The starting design is a nanobody that sits against a largely helical face of large ribosomal subunit protein uL13 from the DPANN group. Acidic residues in its CDR2 loop meet a cluster of target arginines, while CDR1, CDR3 and part of the framework cover neighboring hydrophobic side chains.

Target sequence: MIVNADGAILGRLASKIAKELLRGENVIVVNSEKIVISGNPEAIFKRFHEKKDRGYSSKGPFYPKYPDRILVRSIRGMLPYKKEKGKKALKKLKVYYGNPDNLKGEKISKTSEDLECKFVNLEQVCKKLGAKLG

Starting nanobody: QVQLVESGGGSVQAGGSLRLSCAASGYIRRIFLMAWFRQAPGKGDERVAVIDPEYGDTNYADSVKGRFTISQDNAKNTVYLQMNSLKPEDTALYYCASLVMTRDLKVSLNWGQGTQVTVSS

Predicted complex (target, then binder):
């Protein structure tokens, strides 16, 4: 199955994907950087007076995939990953930054648009905390 | 609900060292990132250092590279900032931030109140 993670709430999305993996489904996730956590951007970032991050390099194998790592870790924590069933389930998951193959993914959980709460996406949070992104 | 508490601040002469601690408490399932920030009087906030506790990846502001080290205690939800070769321009309120999943699977960005560091000439 192909999942569009744009606007998806991290905990809800991870729980649904974990269920599909345990059922034996292969899952591809696109737009992982647009996954959201709940919170008011102004309240979350009010201690931030963003300065230009001149001299930062976003290049590097680890840093372009940081939102992906957060999703994979969230799903892994919901699987019996120490057991063979959980290890096999996790191998059926592929997570992408953006949508490089222009796949038609479905939204499988409530998004920030379906709720009256304010949200921030993982890319914004990772950049503010200084985790480099691709 | 997650709380971050900083400690280890104080006054020190230039060239000295301090070790800051940031302890996270609450029903924590996973810490994705921990970061140190500082705010000098009359200036904006600066990201000082960040660590990914699971993989050990770190990143530092250029102004502190080689002098400051971020680390984590594996047995505790605590990170440290070892600050060596301190300069008067390191004088600031130091505070931590964390991206945390709680046991109810909610994810939040949390901030501490901060600890003051003063470096005299």
């Amino acid at each position: 199955m192909i999942v569009n993670a744009d606007g998806a709430i991290l905990g809800r999305l991870a729980s649904k994907i974990a269920k599909e993996l345990l059922r034996g489904e292969n899952v591809i996730v696109v737009n992982s950087e647009k996954i959201v956590i709940s919170g008011n951007p102004e309240a979350i970032f009010k201690r931030f007076h963003e300065k230009k991050d001149r001299g930062y390099s976003s290049k590097g194998p680890f840093y372009p995939k940081y939102p992906d790592r957060i999703l994979v870790r969230s799903i892994r924590g919901m699987l019996p990953y120490k057991k063979e069933k959980g290890k096999k389930a996790l191998k059926k998951l592929k997570v992408y930054y953006g949508n490089p193959d222009n796949l038609k993914g479905e939204k499988i959980s409530k998004t920030s648009e379906d709720l009256e709460c304010k949200f921030v996406n993982l890319e914004q949070v990772c950049k503010k905390l200084g985790a480099k992104l691709g | 609900q997650v709380q971050l508490v900083e400690s280890g601040g104080g006054s020190v002469q230039a060239g000295g060292s301090l070790r800051l601690s940031c302890a996270a408490s609450g029903y924590i399932r996973r810490i994705f990132l921990m970061a140190w920030f500082r705010q000098a009087p009359g200036k904006g906030d600066e990201r000082v250092a960040v660590i990914d506790p699971e993989y050990g990846d770190t990143n530092y502001a250029d102004s502190v590279k080689g002098r400051f080290t971020i680390s984590q205690d594996n047995a505790k939800n605590t990170v440290y900032l070892q600050m060596n070769s301190l300069k008067p321009e390191d004088t600031a309120l130091y505070y931590c931030a964390s991206l945390v999943m709680t046991r109810d699977l909610k994810v939040s960005l949390n901030w501490g109140q901060g600890t003051q560091v003063t470096v005299s000439s």

None of these binders was made or tested, so every structure and binding effect here is a prediction. Numbering runs sequentially along each chain, not by an antibody scheme. Each trial mutates the incumbent, the best binder so far, and only predicted gains carry forward.

What do p.Asp57Glu and p.Leu109Pro do together? Asp57 forms a salt bridge with target Arg69, and Leu109 rests on target Ile44 and Leu129. Predicted affinity falls, and no reliable pose emerges. Proline may distort CDR3, though the longer acid could also contribute.

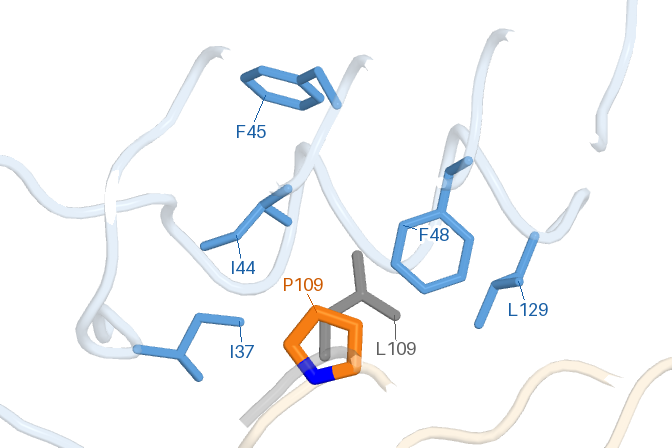
The p.Leu109Pro site, with the old side chain gray, the new one orange, and target residues including Ile44, Phe45 and Leu129 blue. The close-ups each come from a single predicted structure, whose polar contacts are dashed; some don't hold up in repeat predictions, and the text doesn't count them.

How does p.Leu99Thr fare alone? Leu99, in CDR3, lies against target Val125. The predicted effect is negative, and the binder's placement becomes uncertain. Shorter and more polar, threonine probably fits this hydrophobic spot less well.

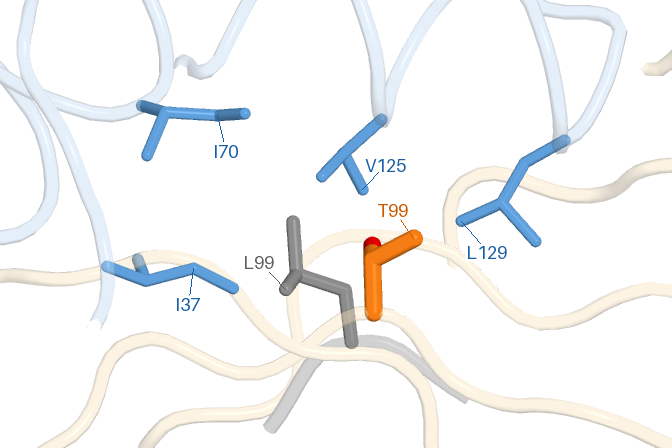
The p.Leu99Thr variant laid onto the earlier pose, near target Val125 and Leu129.

What about p.Val50Leu with p.Asn59Phe, both in CDR2? Val50 touches target Leu129 and Gly130, and Asn59 hydrogen-bonds to that glycine's backbone. The modelled interaction gets weaker, with no dependable pose. Added bulk or loss of the hydrogen-bonding amide could be responsible.

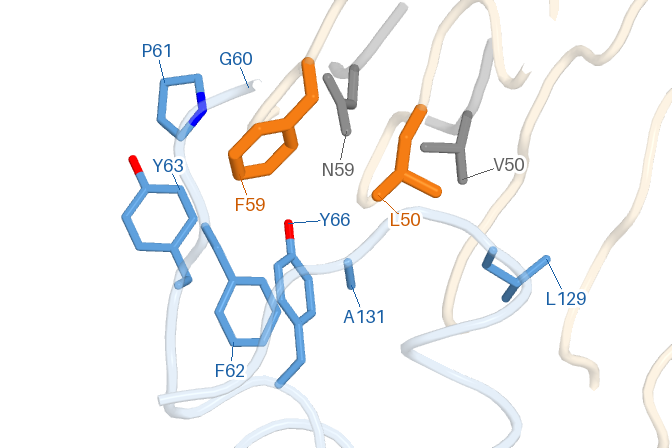
Mutations p.Val50Leu and p.Asn59Phe, with target Tyr66, Leu129 and Ala131.

What follows from p.Arg30Ser and p.Val107Thr? Arg30, in CDR1, leans on target Arg73, close to the like charge of target Arg76. Val107, in CDR3, contacts target Leu10 and Ile37. The pair is expected to reduce affinity. There is no trustworthy pose to explain why, but any relief of charge repulsion appears to be outweighed.

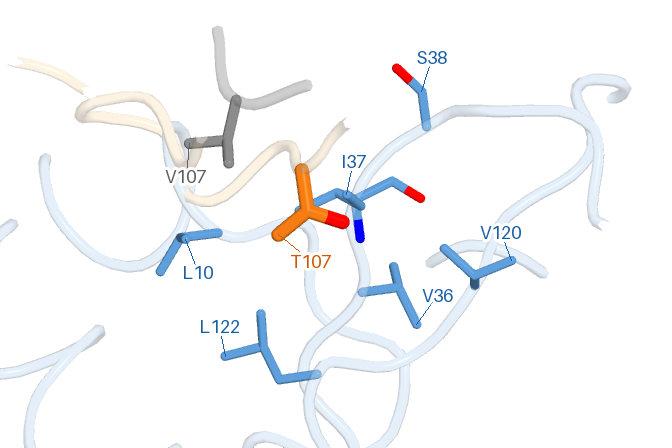
The p.Val107Thr site overlaid on the earlier pose, beside target Leu10 and Ile37.

How does the interface respond to p.Leu33Glu and p.Asp52Thr? Leu33, in CDR1, nestles against target Tyr66, Leu129 and Ala131. Asp52 hydrogen-bonds to the same tyrosine and pairs with target Arg69 and Arg73. The result is a predicted loss, without a settled pose. Putting charge on a hydrophobic patch and removing it beside the arginines could each be costly.

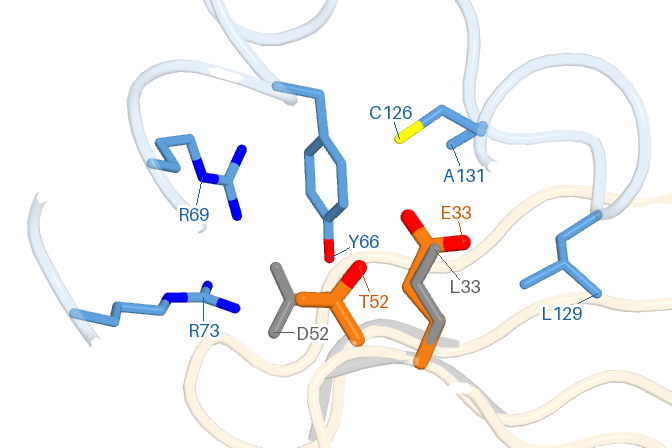
Mutations p.Leu33Glu and p.Asp52Thr on the earlier pose, with target Tyr66, Arg69, Arg73 and Leu129.

What happens with p.Phe32Gly and p.Tyr55His? Phe32, in CDR1, covers target Ile70 and Arg73, and its backbone hydrogen-bonds to target Tyr66. Tyr55, in CDR2, lies along target Arg69 and Arg73. Predicted affinity drops, and the new contacts are unclear. Both mutations shrink an aromatic side chain, so lost packing surface is a plausible cause.

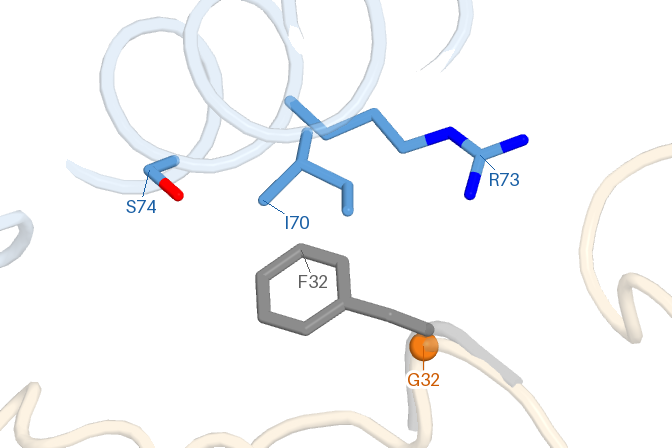
The p.Phe32Gly site superimposed on the earlier pose, facing target Ile70, Arg73 and Ser74.

And if p.Phe32Ile comes with p.Ala97Leu? The first replaces the ring over target Ile70 and Arg73, while Ala97, at the base of CDR3, only grazes target Leu129. The effect is predicted to be negative, and the binder cannot be placed reliably. Isoleucine may be a poor substitute for a flat ring, or leucine may crowd the interface.

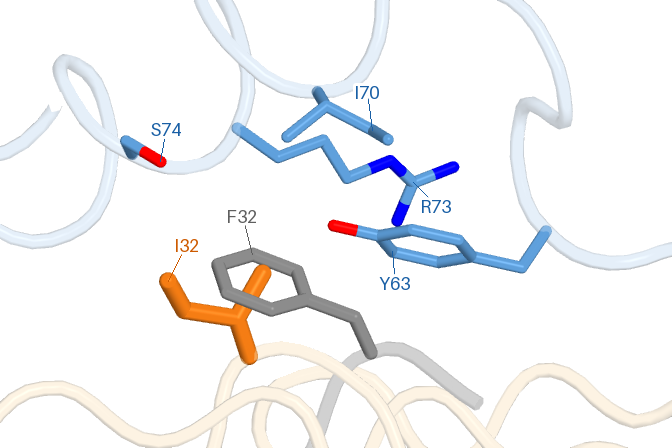
A close view of p.Phe32Ile with target Tyr63, Ile70 and Arg73.

Where do p.Leu99Asp and p.Leu109Trp lead? Leu99 meets target Val125, and Leu109 meets target Ile44 and Leu129. The modelled interaction weakens, leaving no convincing pose. Aspartate is expensive to strip of water and tryptophan needs much more room than leucine, so either might upset this patch.

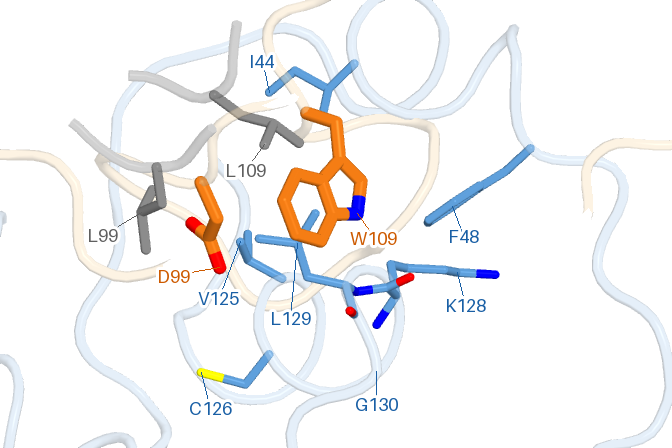
Mutations p.Leu99Asp and p.Leu109Trp on the earlier pose, near target Ile44, Val125 and Leu129.

What comes of two tyrosines, p.Asp57Tyr and p.Val107Tyr? Asp57 pairs with target Arg69, and Val107 sits against target Leu10 and Ile37. Together they give a predicted loss and an uncertain arrangement. The first gives up a salt bridge, and the second may be too large for its site.

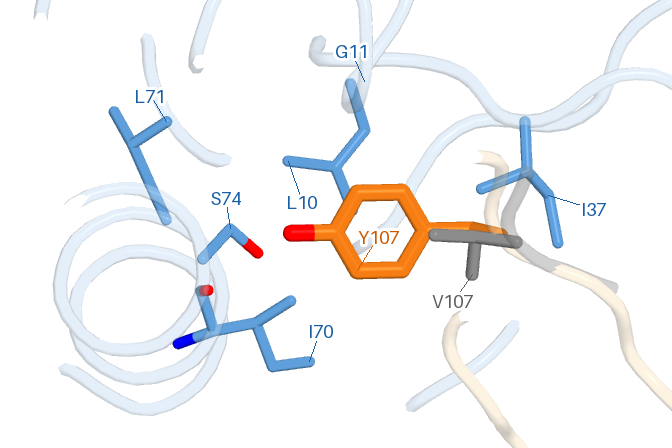
The p.Val107Tyr site laid onto the earlier pose, among target Leu10, Ile37 and Ile70.

How do p.Leu99Lys and p.Leu109Phe compare with the incumbent? These again replace the leucines covering target Val125, Ile44 and Leu129. Predicted affinity falls, and no clear binding mode remains. As with aspartate and tryptophan, the likely trouble is charge at one position, bulk at the other, or both.

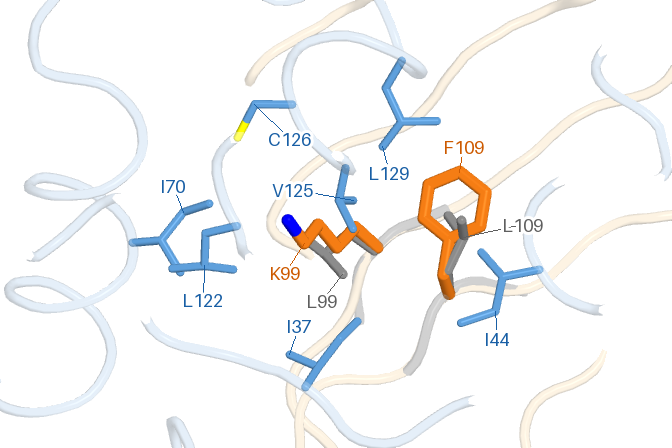
Mutations p.Leu99Lys and p.Leu109Phe overlaid on the earlier pose, with target Ile44, Val125 and Leu129.

What does p.Val107Thr do by itself? The valine contacts target Leu10 and Ile37. Predicted affinity rises, and this variant becomes the incumbent. Threonine has nearly the same branched shape and keeps both contacts. Nearby, binder Met101 now reaches target Leu10 and binder Leu109 reaches target Phe45, suggesting that CDR3 settles more snugly. The result also points to p.Arg30Ser, alone or in combination, as the source of that earlier pair's predicted loss.

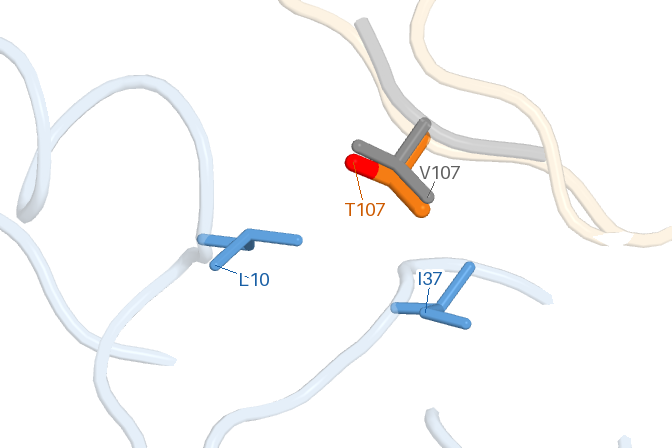
Mutation p.Val107Thr beside target Leu10 and Ile37.

What is the effect of p.Arg30Pro with p.Leu99Tyr? In this incumbent, Arg30 remains near target Arg76, and Leu99 still touches target Val125. The predicted loss is large, with no credible pose. Proline could bend CDR1 unfavorably, and tyrosine may not fit where leucine does.

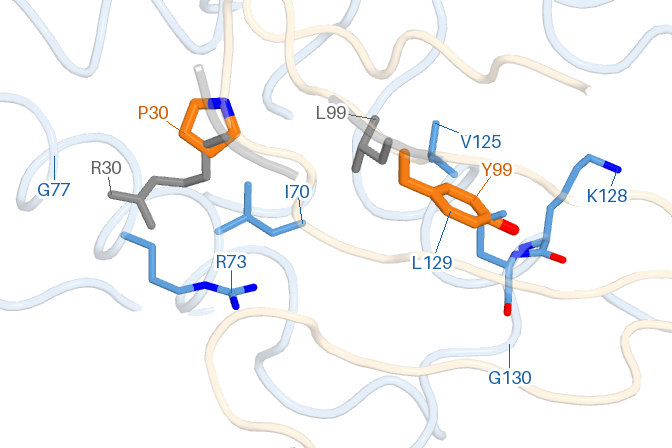
Mutations p.Arg30Pro and p.Leu99Tyr on the earlier pose, with target Arg73, Gly77 and Val125.

How about p.Arg29Lys and p.Arg30Ile, side by side in CDR1? Arg29 hydrogen-bonds to the backbone of target Gly77, while Arg30 holds a positive charge near target Arg76. The modelled interaction gets stronger, and both mutations join the incumbent. Lys29 keeps the hydrogen bond and also presses against the glycine, whereas Ile30 just brushes target Arg73 and Ser74. Reduced repulsion may help, but serine and proline also removed that charge in losing pairs. Isoleucine's shape or lysine's closer fit may therefore matter too.

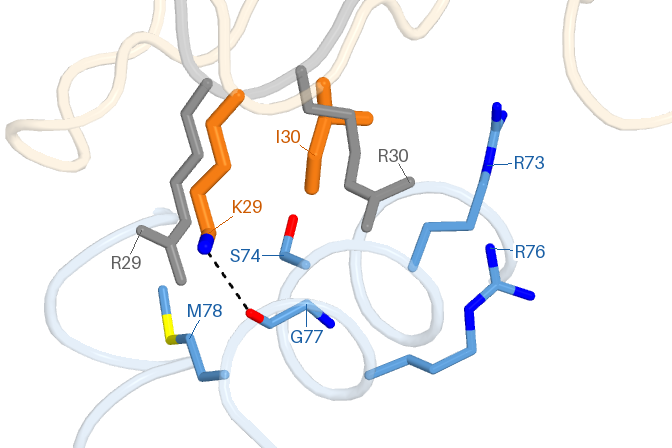
Mutations p.Arg29Lys and p.Arg30Ile facing target Arg73, Ser74, Arg76 and Gly77.

What happens when p.Leu33Glu is tried alone? Leu33 contacts target Tyr66, Leu129 and Ala131. Predicted affinity falls sharply, and the complex has no reliable pose. This time the cost belongs to one mutation, probably because a carboxylate is poorly accommodated on this nonpolar surface.

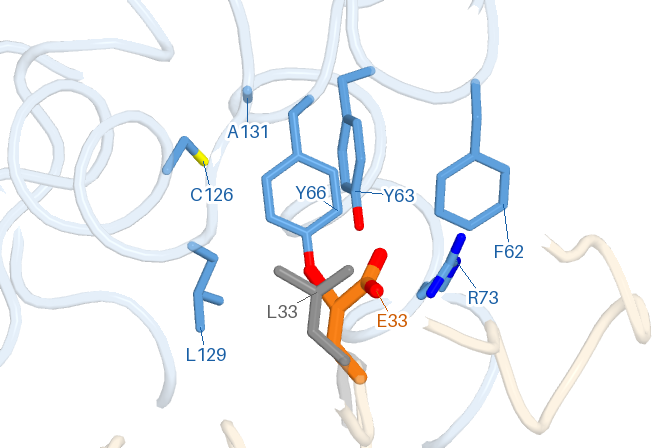
Mutation p.Leu33Glu among target Tyr66, Leu129 and Ala131.

What if two side chains are shortened, through p.Glu54Asp and p.Leu109Val? Glu54, in CDR2, lies against target Arg73 and forms a salt bridge with target Arg76. Leu109 touches target Ile44, Phe45 and Leu129. The pair is expected to enhance affinity and is carried forward.

Asp54 preserves both interactions, while Val109 now contacts target Ile44 and Val125. In the framework, binder Asp45 gains packing against target Phe48 and a hydrogen bond to the backbone of target His49, and binder Trp111 reaches target Phe45. In exchange, binder Leu33 loses target Leu129, and binder Asn59 loses its hydrogen bond to target Gly130. The shorter side chains may let the framework sit closer, though neither can be credited separately.

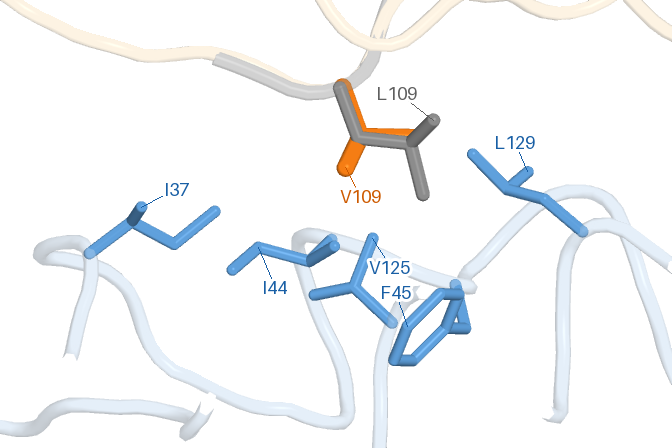
The p.Leu109Val site with target Ile44, Phe45, Val125 and Leu129.

How does p.Asp57Asn play out? Asp57 still forms its salt bridge with target Arg69. The predicted effect is strongly negative. Asn57 finds no lasting partner, the binder shifts, and binder Asp52 also loses its bridge to that arginine. Binder Asp45 gives up its contacts with target Phe48 and His49 as well. Since asparagine is about the size of aspartate, the charge appears to be what holds this region in place.

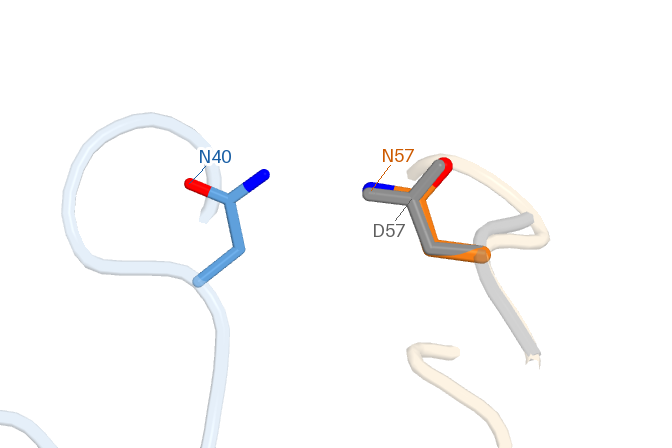
Mutation p.Asp57Asn near target Asn40, with the old binder laid onto the new pose.

What do p.Leu33His and p.Asp54Glu bring? Leu33 rests on target Tyr66, and Asp54 engages target Arg73 and Arg76. The modelled interaction gets much weaker, and its geometry is uncertain. Glutamate made the same contacts in earlier incumbents, so the more polar histidine is the likelier cause, although it is not isolated here.

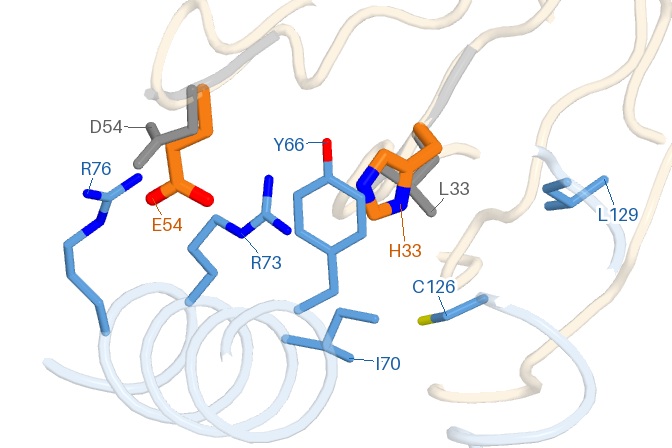
Mutations p.Leu33His and p.Asp54Glu on the earlier pose, with target Tyr66, Arg73 and Arg76.

What results from p.Phe32Glu with p.Ala35Ser, both in CDR1? Phe32 now contacts target Leu10, Ile70 and Arg73, and its backbone hydrogen-bonds to that arginine. Ala35 lies at the edge of target Leu129. A large predicted loss follows, with no well-defined pose. Exchanging a packed ring for a charge seems the greater disruption, but serine may share the blame.

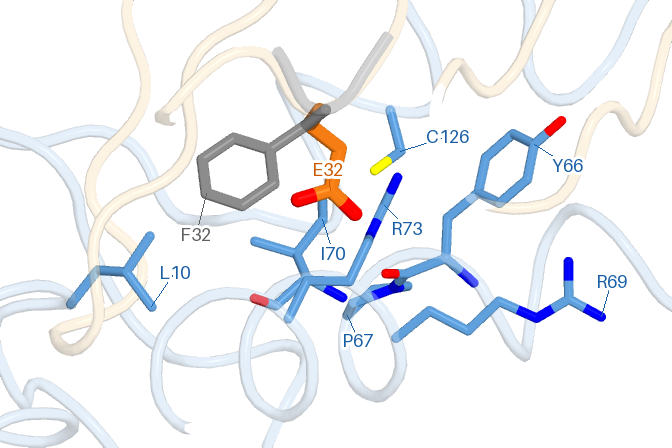
The p.Phe32Glu site overlaid on the earlier pose, near target Leu10, Ile70 and Arg73.

The best design overall carries p.Arg29Lys, p.Arg30Ile, p.Glu54Asp, p.Val107Thr and p.Leu109Val. It shows a large predicted gain over the start, and its interface is modelled with confidence.

Final nanobody: QVQLVESGGGSVQAGGSLRLSCAASGYIKIIFLMAWFRQAPGKGDERVAVIDPDYGDTNYADSVKGRFTISQDNAKNTVYLQMNSLKPEDTALYYCASLVMTRDLKTSVNWGQGTQVTVSS

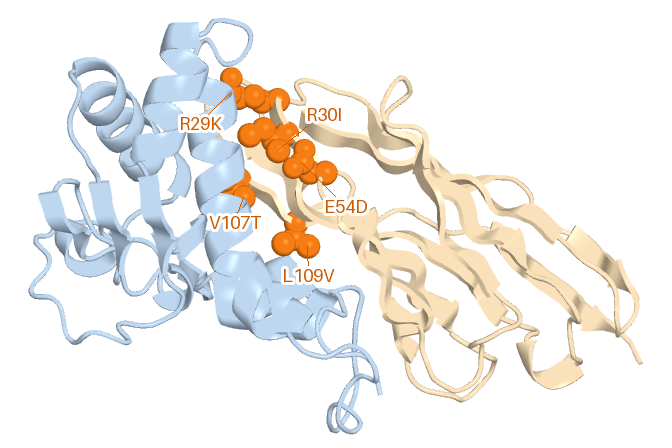
The whole final complex, with the target pale blue, the binder pale orange, and side chains that differ from the start as orange spheres.

Against this target, the predictions favor an acidic CDR2 beside a well-fitted hydrophobic surface. Binder Asp52, Asp54 and Asp57 pair with the cluster of target Arg69, Arg73 and Arg76, and the evidence for keeping the charge is clearest at binder position 57. Binder Phe32, Leu33 and Leu99 supply nonpolar packing, and every trial that replaces one gives a predicted loss. The framework aromatics Phe37 and Trp111 cover target Phe48, though no trial probes them.

The predictions also favor compact, branched side chains at binder positions 107 and 109, and lysine at 29 together with uncharged isoleucine at 30. They argue against neutralizing Asp57, charging position 33 or making position 99 polar. Proline at 30 or 109 and large rings at 107 or 109 also look best avoided, although that evidence comes only from paired mutations.